# Varying a nanobody against a plant glutaredoxin

The target is a glutaredoxin from a flowering plant: MSLAKAKEIVSGNPVAVFSKTYCPFCVSVKDLLSKLGATFKAVELDSEKDGSEIQAALAEWTGQRTVPNVFIGRKHIGGCDATTALHREGKLLPLLTEAGAIAKTSTA

The starting nanobody is: QVQLVESGGALVQPGGSLRLSCAASGFTGYIAYSRWYRQAPGKEREWVAGIYLFSGTAKYEDSVKGRFTISRDDARNTVYLQMNSLKPEDTAVYYCAKNVFTEDRDEKEYWGQGTQVTVSS

Co-folded model of the target and the binder:
């Protein structure tokens, strides 16, 4: 069942990005996450055999049918605009850190 | 109203060349991906080539690599397929397809009506 597959990917990764290889908004989000040093799992739906079914399941589950479809710490964040807005507000890095997506270099 | 119009299909001899065009009109979104497919009689439609508009990266099916080149003219919203060293097995109806992102980030897929390419002596 495609919904179960989507939920496994979301729960098994600090950050999950459902993406398409030709989508510039997806590239922008992945670049942003990389620049912040985040570890993320990208699922390229246009390369997946069941990509259309996964995208439909995400739409039913989250109400979002578009890519990129971003999850951080199992929380549905949204698309490129939503993720970018969190970054501009200074909220994206704390979310990534809380989810365990950022490698810590110090201990208190 | 979005329209994709292919042109340039013709009858040519083996070893010849053709240039197909795919002109897009009536859209308000961002064309992210342009593709060429072909369908020979009695066969399934197969992907031939694609170009990512954000990077200019082109990709090709193995049997056409080195013979076909996909390119674009952004000023005319047109994508081309230059077909060289044509073989009888290239005979098919060639279709243009484009993926467009709207202002709302919705993805729409558009197809043209096709243009016939026939390679025979």

The site centers on a target loop carrying Thr21, Tyr22 and Cys23, which leads into a helix bearing Pro24, Phe25 and Val27. Around it lie the target's Lys20, Arg65, Thr66 and Asp81. The nanobody meets this surface with its three binding loops, CDR1, CDR2 and CDR3. Residues are numbered sequentially along each chain, without an antibody numbering scheme.

All structures and binding effects here are inferred by computation, not observed in experiments. Each variant is made from the best design so far, the incumbent, and compared with it.

## Ala32Leu

Ala32, in CDR1, only grazes the target's Tyr22 and Pro24. Replacing it with leucine is predicted to impair binding, and the starting design stays. The variant cannot be placed reliably on the target, so crowding by the larger side chain is only a possible explanation.

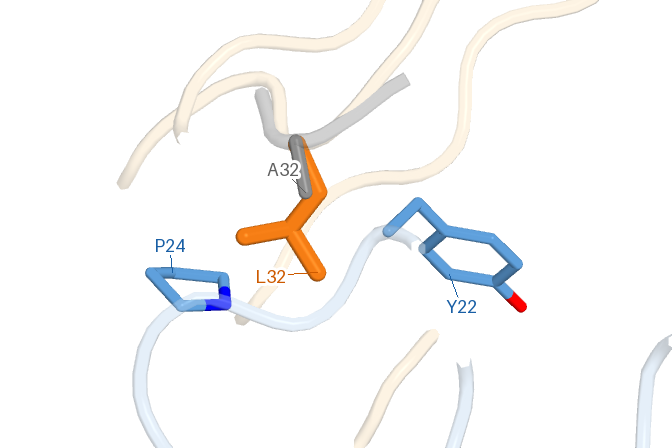
Ala32Leu laid onto the incumbent's pose, with the old side chain gray, the new one orange and target residues Tyr22 and Pro24 blue. Only one of the repeated predictions is pictured each time, with dashes for its possible hydrogen bonds; a bond that most other predictions lack is treated as absent in the text.

## Tyr52Ile and Ala58Thr

In CDR2, Tyr52 lies against the target's Thr21 and Tyr22 and hydrogen-bonds to Thr21, while Ala58 makes no lasting contact. Changing them to isoleucine and threonine is strongly favored by the calculation, and this variant becomes the incumbent.

Ile52 keeps only the Tyr22 contact, and Thr58 stays off the target. A compact, branched hydrocarbon may suit that ring well enough to outweigh the lost hydrogen bond, though the effects of the two mutations cannot be separated.

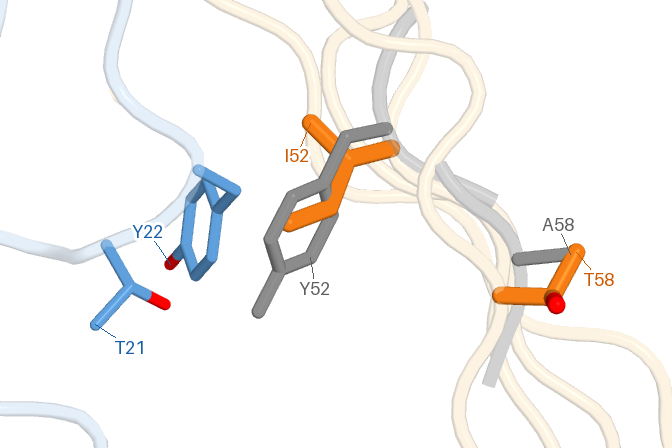
Tyr52Ile and Ala58Thr with the target's Thr21 and Tyr22.

## Ala32Asp and Ile52Asp

Aspartate replaces both Ala32, which brushes the target's Tyr22, and Ile52, which rests against it. Predicted affinity is far lower, and neither mutation is kept. No dependable pose emerges, but burying carboxylates beside an aromatic ring would plausibly strip them of water with little in return.

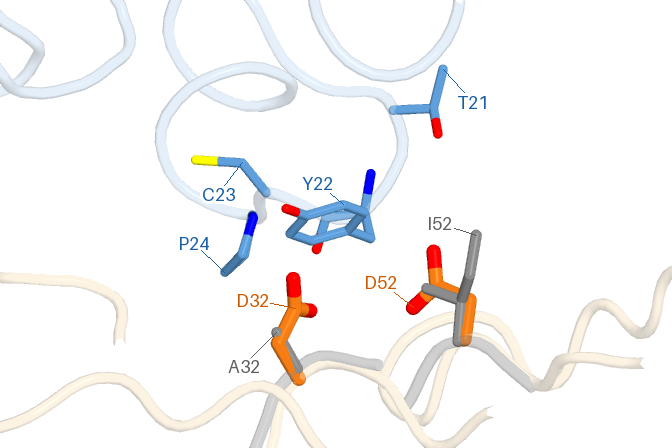
Ala32Asp and Ile52Asp laid onto the incumbent's pose, beside target residues Thr21 to Pro24.

## Phe54Leu

Phe54, in CDR2, covers the target's Tyr22, Pro24 and Val27. With leucine here, predicted affinity is essentially unchanged, and the incumbent stands. Leu54 gives up Tyr22 but holds Pro24 and Val27, suggesting that nonpolar contact with the helix matters more than aromaticity.

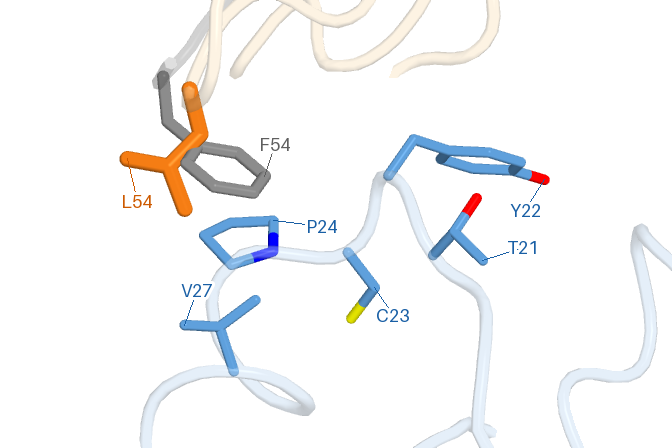
Phe54Leu with target residues including Tyr22, Pro24 and Val27.

## Phe101Leu

From CDR3, Phe101 spans the target's Tyr22, Cys23, Pro24 and Phe25, where loop turns into helix. Leucine in its place is computed to be highly unfavorable and is dropped. The complex is too uncertain to read contacts from, but leucine may lack the broad, flat surface needed to cover this stretch.

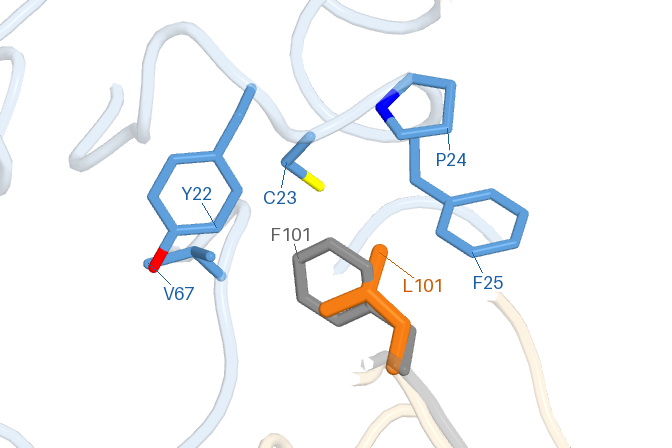
Phe101Leu with the target's Tyr22 to Phe25 and Val67.

## Ile52Asn and Arg105Tyr

Ile52, against the target's Tyr22, becomes asparagine. Arg105 in CDR3, which touches the target's Phe25 and Thr66 and forms a salt bridge with Asp81, becomes tyrosine. The predicted effect is strongly negative, so the incumbent remains.

Asn52 still meets Tyr22, and Tyr105 lies against Phe25 and Asp81. A polar amide may be a poor substitute for isoleucine's hydrocarbon, but this pair alone cannot show which mutation is responsible.

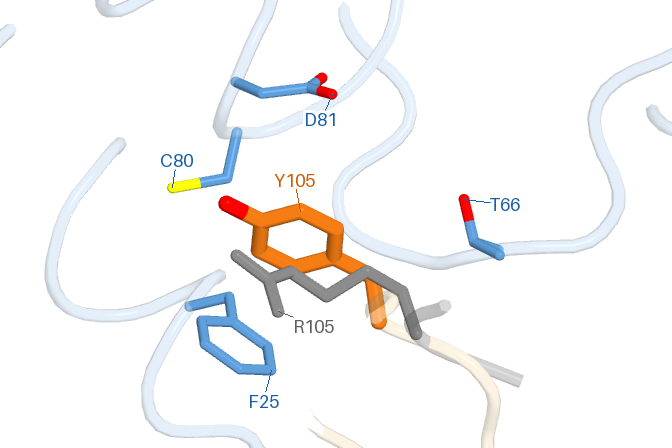
Arg105Tyr with the target's Phe25, Thr66, Cys80 and Asp81.

## Phe54Ser

Serine takes the place of Phe54, the ring over the target's Tyr22, Pro24 and Val27. The mutation is disfavored by the calculation and set aside. Ser54 has no persistent contact, although the binder's Ile52 now reaches the target's Thr21. Since leucine is tolerated, the likely cost is lost hydrophobic cover on the helix.

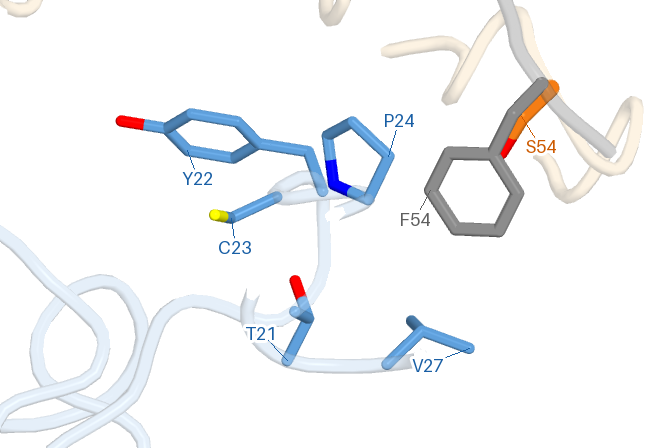
Phe54Ser with the target's Thr21 to Pro24 and Val27.

## Ile52His and Asn99Ser

Ile52 and CDR3's Asn99 both lean on the target's Tyr22. Substituting histidine and serine, respectively, is predicted to impair binding, and the incumbent holds. Both new side chains still touch Tyr22, and His52 adds the target's Thr21, but the binder's Phe54 loses Tyr22. The fit around that ring may be disturbed by either mutation.

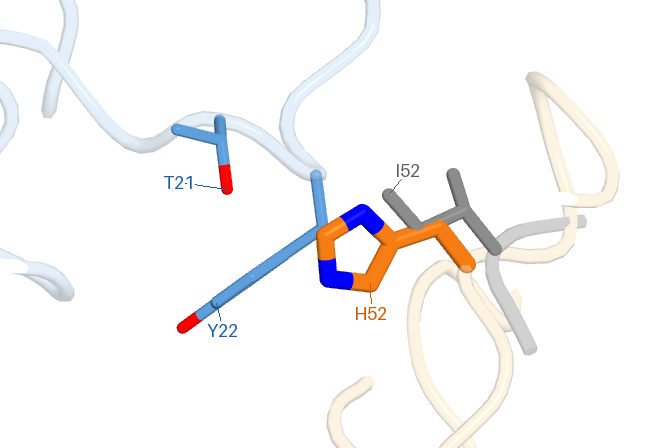
Ile52His beside the target's Thr21 and Tyr22.

## Lys59Gln and Asn99Leu

Lys59 in CDR2, which skims the target's Thr21, becomes glutamine, and Asn99, against the target's Tyr22, becomes leucine. Predicted affinity is higher, and both mutations are carried forward.

Gln59 makes no regular contact, while Leu99 keeps the contact with Tyr22. Leucine resembles asparagine in shape but is nonpolar, so it may be a better neighbor for the ring. Removing the lysine's charge could also contribute.

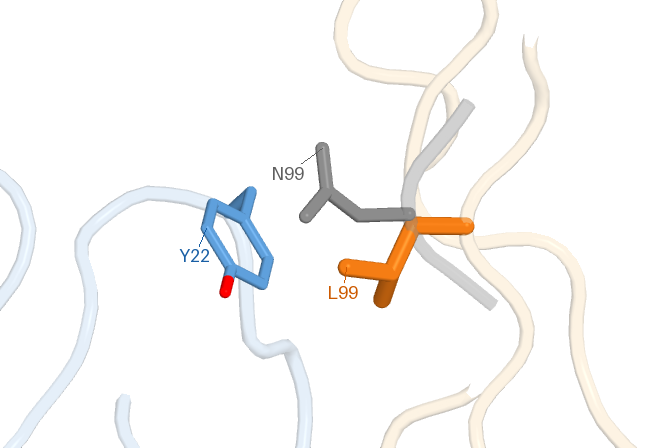
Asn99Leu beside the target's Tyr22.

## Arg105Asn

Arg105 stretches along the target's Phe25 and Thr66 to pair with Asp81. Shortening it to asparagine is strongly disfavored by the calculation, so arginine stays. Asn105 retains only Thr66, and the binder's Phe101 loses the target's Pro24. This position seems to need enough length to reach Phe25 and Asp81.

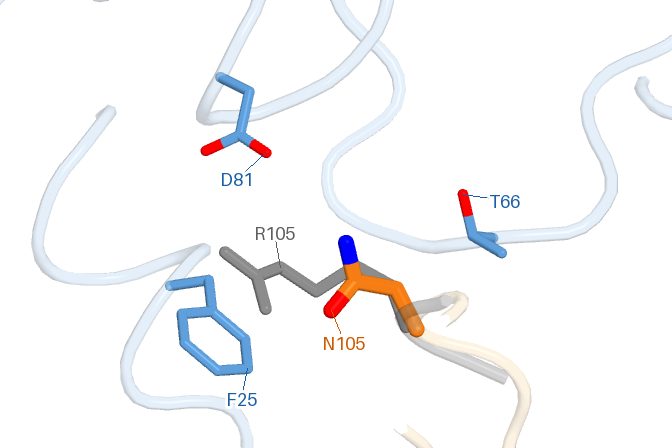
Arg105Asn with the target's Phe25, Thr66 and Asp81.

## Ile52Met and Phe54Leu

Methionine replaces Ile52 at the target's Tyr22, and leucine replaces Phe54 over Tyr22, Pro24 and Val27. Together they are predicted to impair binding greatly and are not kept.

Met52 only brushes the target's Thr21, and Leu54 holds just Pro24, so both have left Tyr22. Phe54Leu alone is neutral in an earlier incumbent, which points to the flexible, unbranched methionine or to the combination.

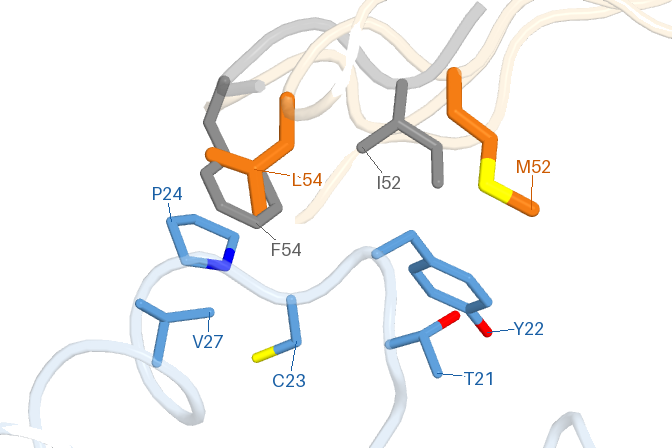
Ile52Met and Phe54Leu with the target's Thr21 to Pro24 and Val27.

## Phe101Thr

Phe101, lying across the target's Tyr22 to Phe25, is exchanged for the small, polar threonine. Predicted affinity is much lower, and the incumbent is unchanged.

Thr101 has no stable hold on the target. The binder's Tyr30 also loses Pro24, its Arg105 loses the salt bridge to Asp81, and its Glu107 no longer packs against Lys20. New contacts from the binder's Ala32 to Tyr22 and Phe54 to Cys23 do not compensate. The Phe101 ring appears to seat the whole interface.

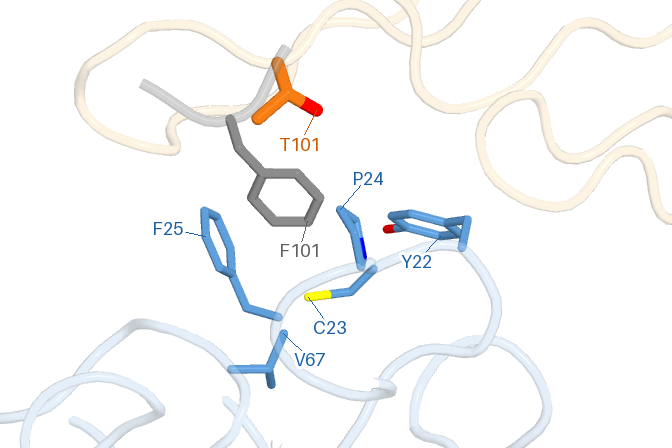
Phe101Thr with the target's Tyr22 to Phe25 and Val67.

## Arg105Tyr

Tyrosine now replaces Arg105 alone, at its station against the target's Phe25, Thr66 and Asp81. The predicted effect is positive, making this the new incumbent.

Tyr105 packs against the same residues and trades the Asp81 salt bridge for a hydrogen bond. Its ring plausibly suits Phe25, while its hydroxyl still gives the carboxylate a partner. This casts suspicion on Ile52Asn in the earlier pairing, though the background has since changed.

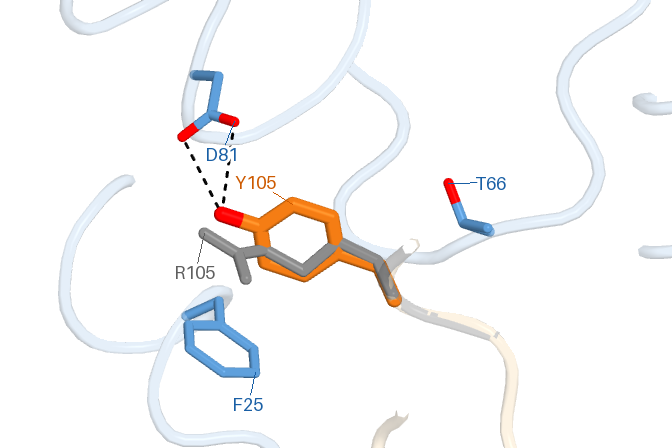
Arg105Tyr among the target's Phe25, Thr66 and Asp81.

## Ile52Tyr and Tyr105Arg

Two positions return to their starting residues: Ile52, on the target's Tyr22, and Tyr105, on its Phe25, Thr66 and Asp81. The double reversion is computed to be very unfavorable and is discarded. There is no trustworthy pose to explain it, but the result agrees with the earlier preferences for isoleucine and tyrosine at these positions.

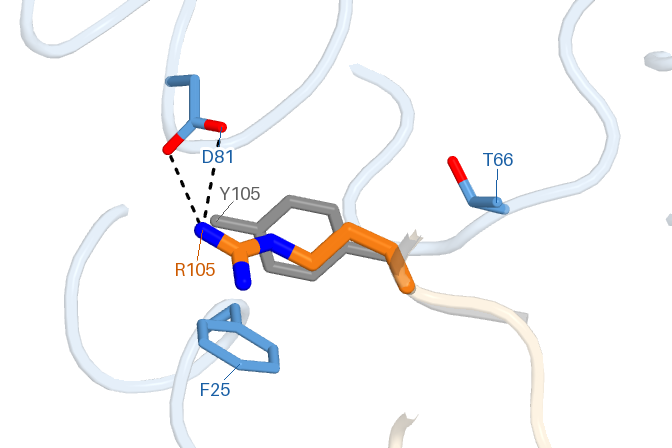
Tyr105Arg with the target's Phe25, Thr66 and Asp81.

## Tyr33Asn

Tyr33, in CDR1, sits against the target's Tyr22. With asparagine there, the predicted effect is large and negative, so tyrosine is retained. Asn33 makes only glancing contact with Tyr22, probably because it is too short to replace the packing between the rings.

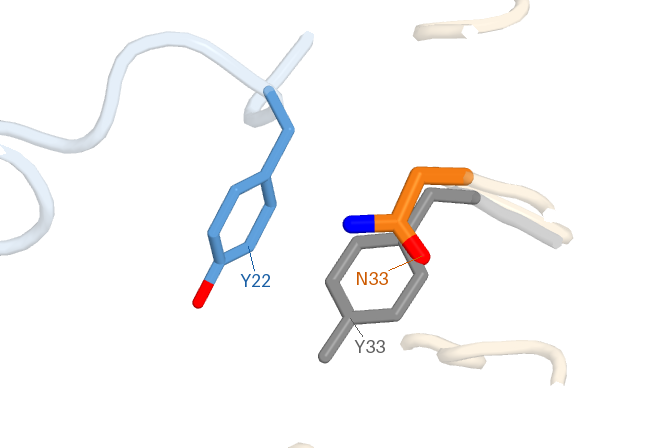
Tyr33Asn beside the target's Tyr22.

## Asp104Ser and Asp106Glu

In CDR3, Asp104 lightly touches the target's Thr66, and Asp106 forms a salt bridge with its Arg65. Changing them to serine and glutamate is computed to be about neutral, and the incumbent keeps both aspartates. Ser104 still skims Thr66 and Glu106 still pairs with Arg65, so this edge appears to accept either length of acid at 106.

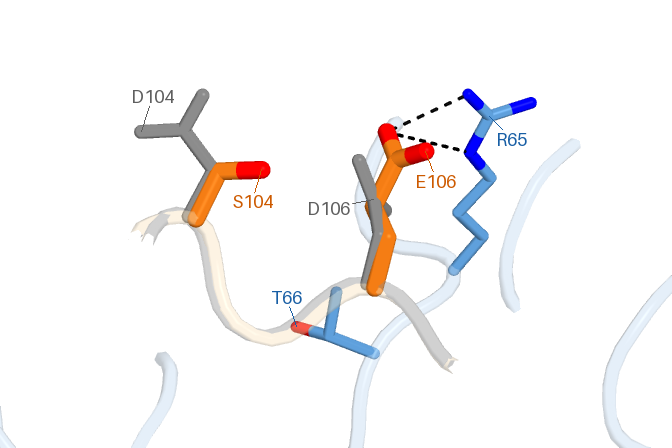
Asp104Ser and Asp106Glu with the target's Arg65 and Thr66.

## Phe101Tyr and Glu107Val

Phe101, over the target's Tyr22 to Phe25, gains a hydroxyl. Valine replaces CDR3's Glu107, which lies along the target's Lys20 and Tyr22, with a salt bridge to the first and a hydrogen bond to the second. The pair is heavily disfavored by the calculation and goes no further.

How this variant would sit is unresolved. Valine cannot make glutamate's polar bonds, and the added hydroxyl may be hard to bury, so either could account for the loss.

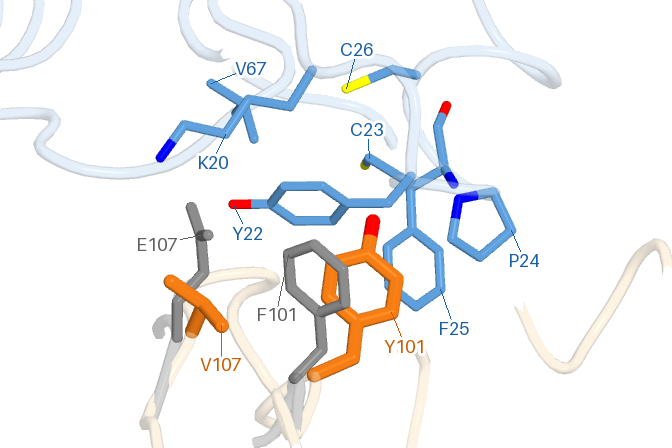
Phe101Tyr and Glu107Val laid onto the incumbent's pose, with target residues including Lys20, Tyr22 and Phe25.

## Tyr30Ser and Tyr105Arg

Tyr30 in CDR1, resting on the target's Pro24, becomes serine, while Tyr105, hydrogen-bonded to the target's Asp81 beside Phe25 and Thr66, reverts to arginine. Predicted affinity is lower, and both tyrosines stay.

Ser30 falls out of contact, and Arg105 resumes its former packing and salt bridge. The reversion alone would be expected to cost something, so the value of Tyr30 remains uncertain.

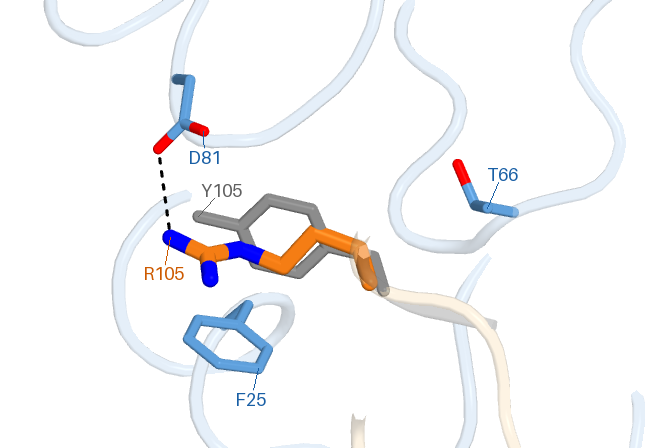
Tyr105Arg beside target residues Phe25, Thr66 and Asp81.

## Tyr105Arg and Glu107Asp

Arginine again replaces Tyr105 at the target's Phe25, Thr66 and Asp81. Alongside it, Glu107, bonded to the target's Lys20 and Tyr22, is shortened to aspartate. The combination is predicted to impair binding severely, and the incumbent stands.

No reliable arrangement is available to inspect. The drop seems larger than the reversion alone would explain, hinting that aspartate keeps the charge but lacks the reach.

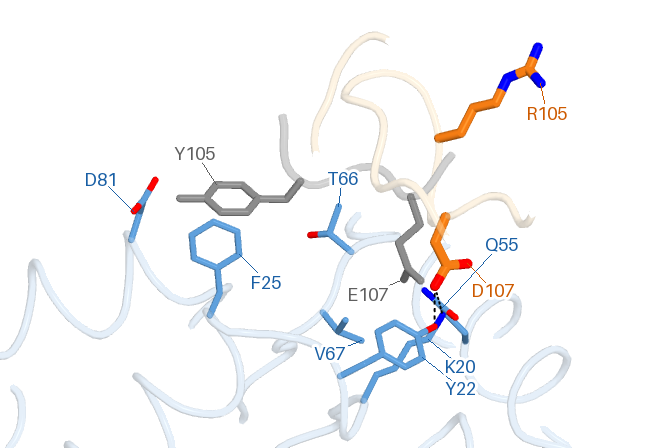
Tyr105Arg and Glu107Asp with target residues including Lys20, Tyr22, Phe25 and Asp81.

## The resulting design

The best design overall is the variant that adds Arg105Tyr to Tyr52Ile, Ala58Thr, Lys59Gln and Asn99Leu. Its predicted affinity is far higher than the starting design's, and its interface is modelled with confidence.

Its sequence is: QVQLVESGGALVQPGGSLRLSCAASGFTGYIAYSRWYRQAPGKEREWVAGIILFSGTTQYEDSVKGRFTISRDDARNTVYLQMNSLKPEDTAVYYCAKLVFTEDYDEKEYWGQGTQVTVSS

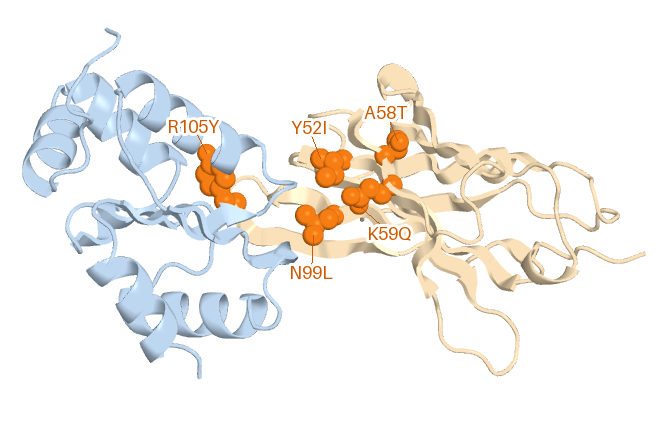
The whole final complex, with the target pale blue, the binder pale orange and side chains that differ from the start as orange spheres.

## What this glutaredoxin wants from a binder

The predictions favor a close, largely nonpolar collar around the target's Tyr22, formed by the binder's Tyr33, Ile52 and Leu99. The evidence is most direct for Tyr33, since positions 52 and 99 only change alongside others. Still, every variant that replaces Ile52, whether with a charged, polar, aromatic or unbranched residue, fares worse.

Over the target's Tyr22 to Phe25, they favor phenylalanine at binder position 101, where leucine and threonine are both very costly. Binder position 54 is more forgiving, accepting phenylalanine or, with Ile52 present, leucine against the target's Pro24 and Val27. Serine is disfavored there.

Around that core, the calculations prefer side chains that reach their polar partners. At binder position 105, tyrosine ranks above arginine, and arginine far above asparagine, for spanning the target's Phe25 and Asp81. Either acid at 106 pairs with the target's Arg65, and glutamate at 107 appears best kept for its Lys20 and Tyr22, though it is never varied alone. The changes to avoid, by these predictions, are shrinking the binder's central aromatic residues, putting polar groups in place of its hydrophobic contacts, and shortening the side chains that reach the target's Asp81 and Lys20.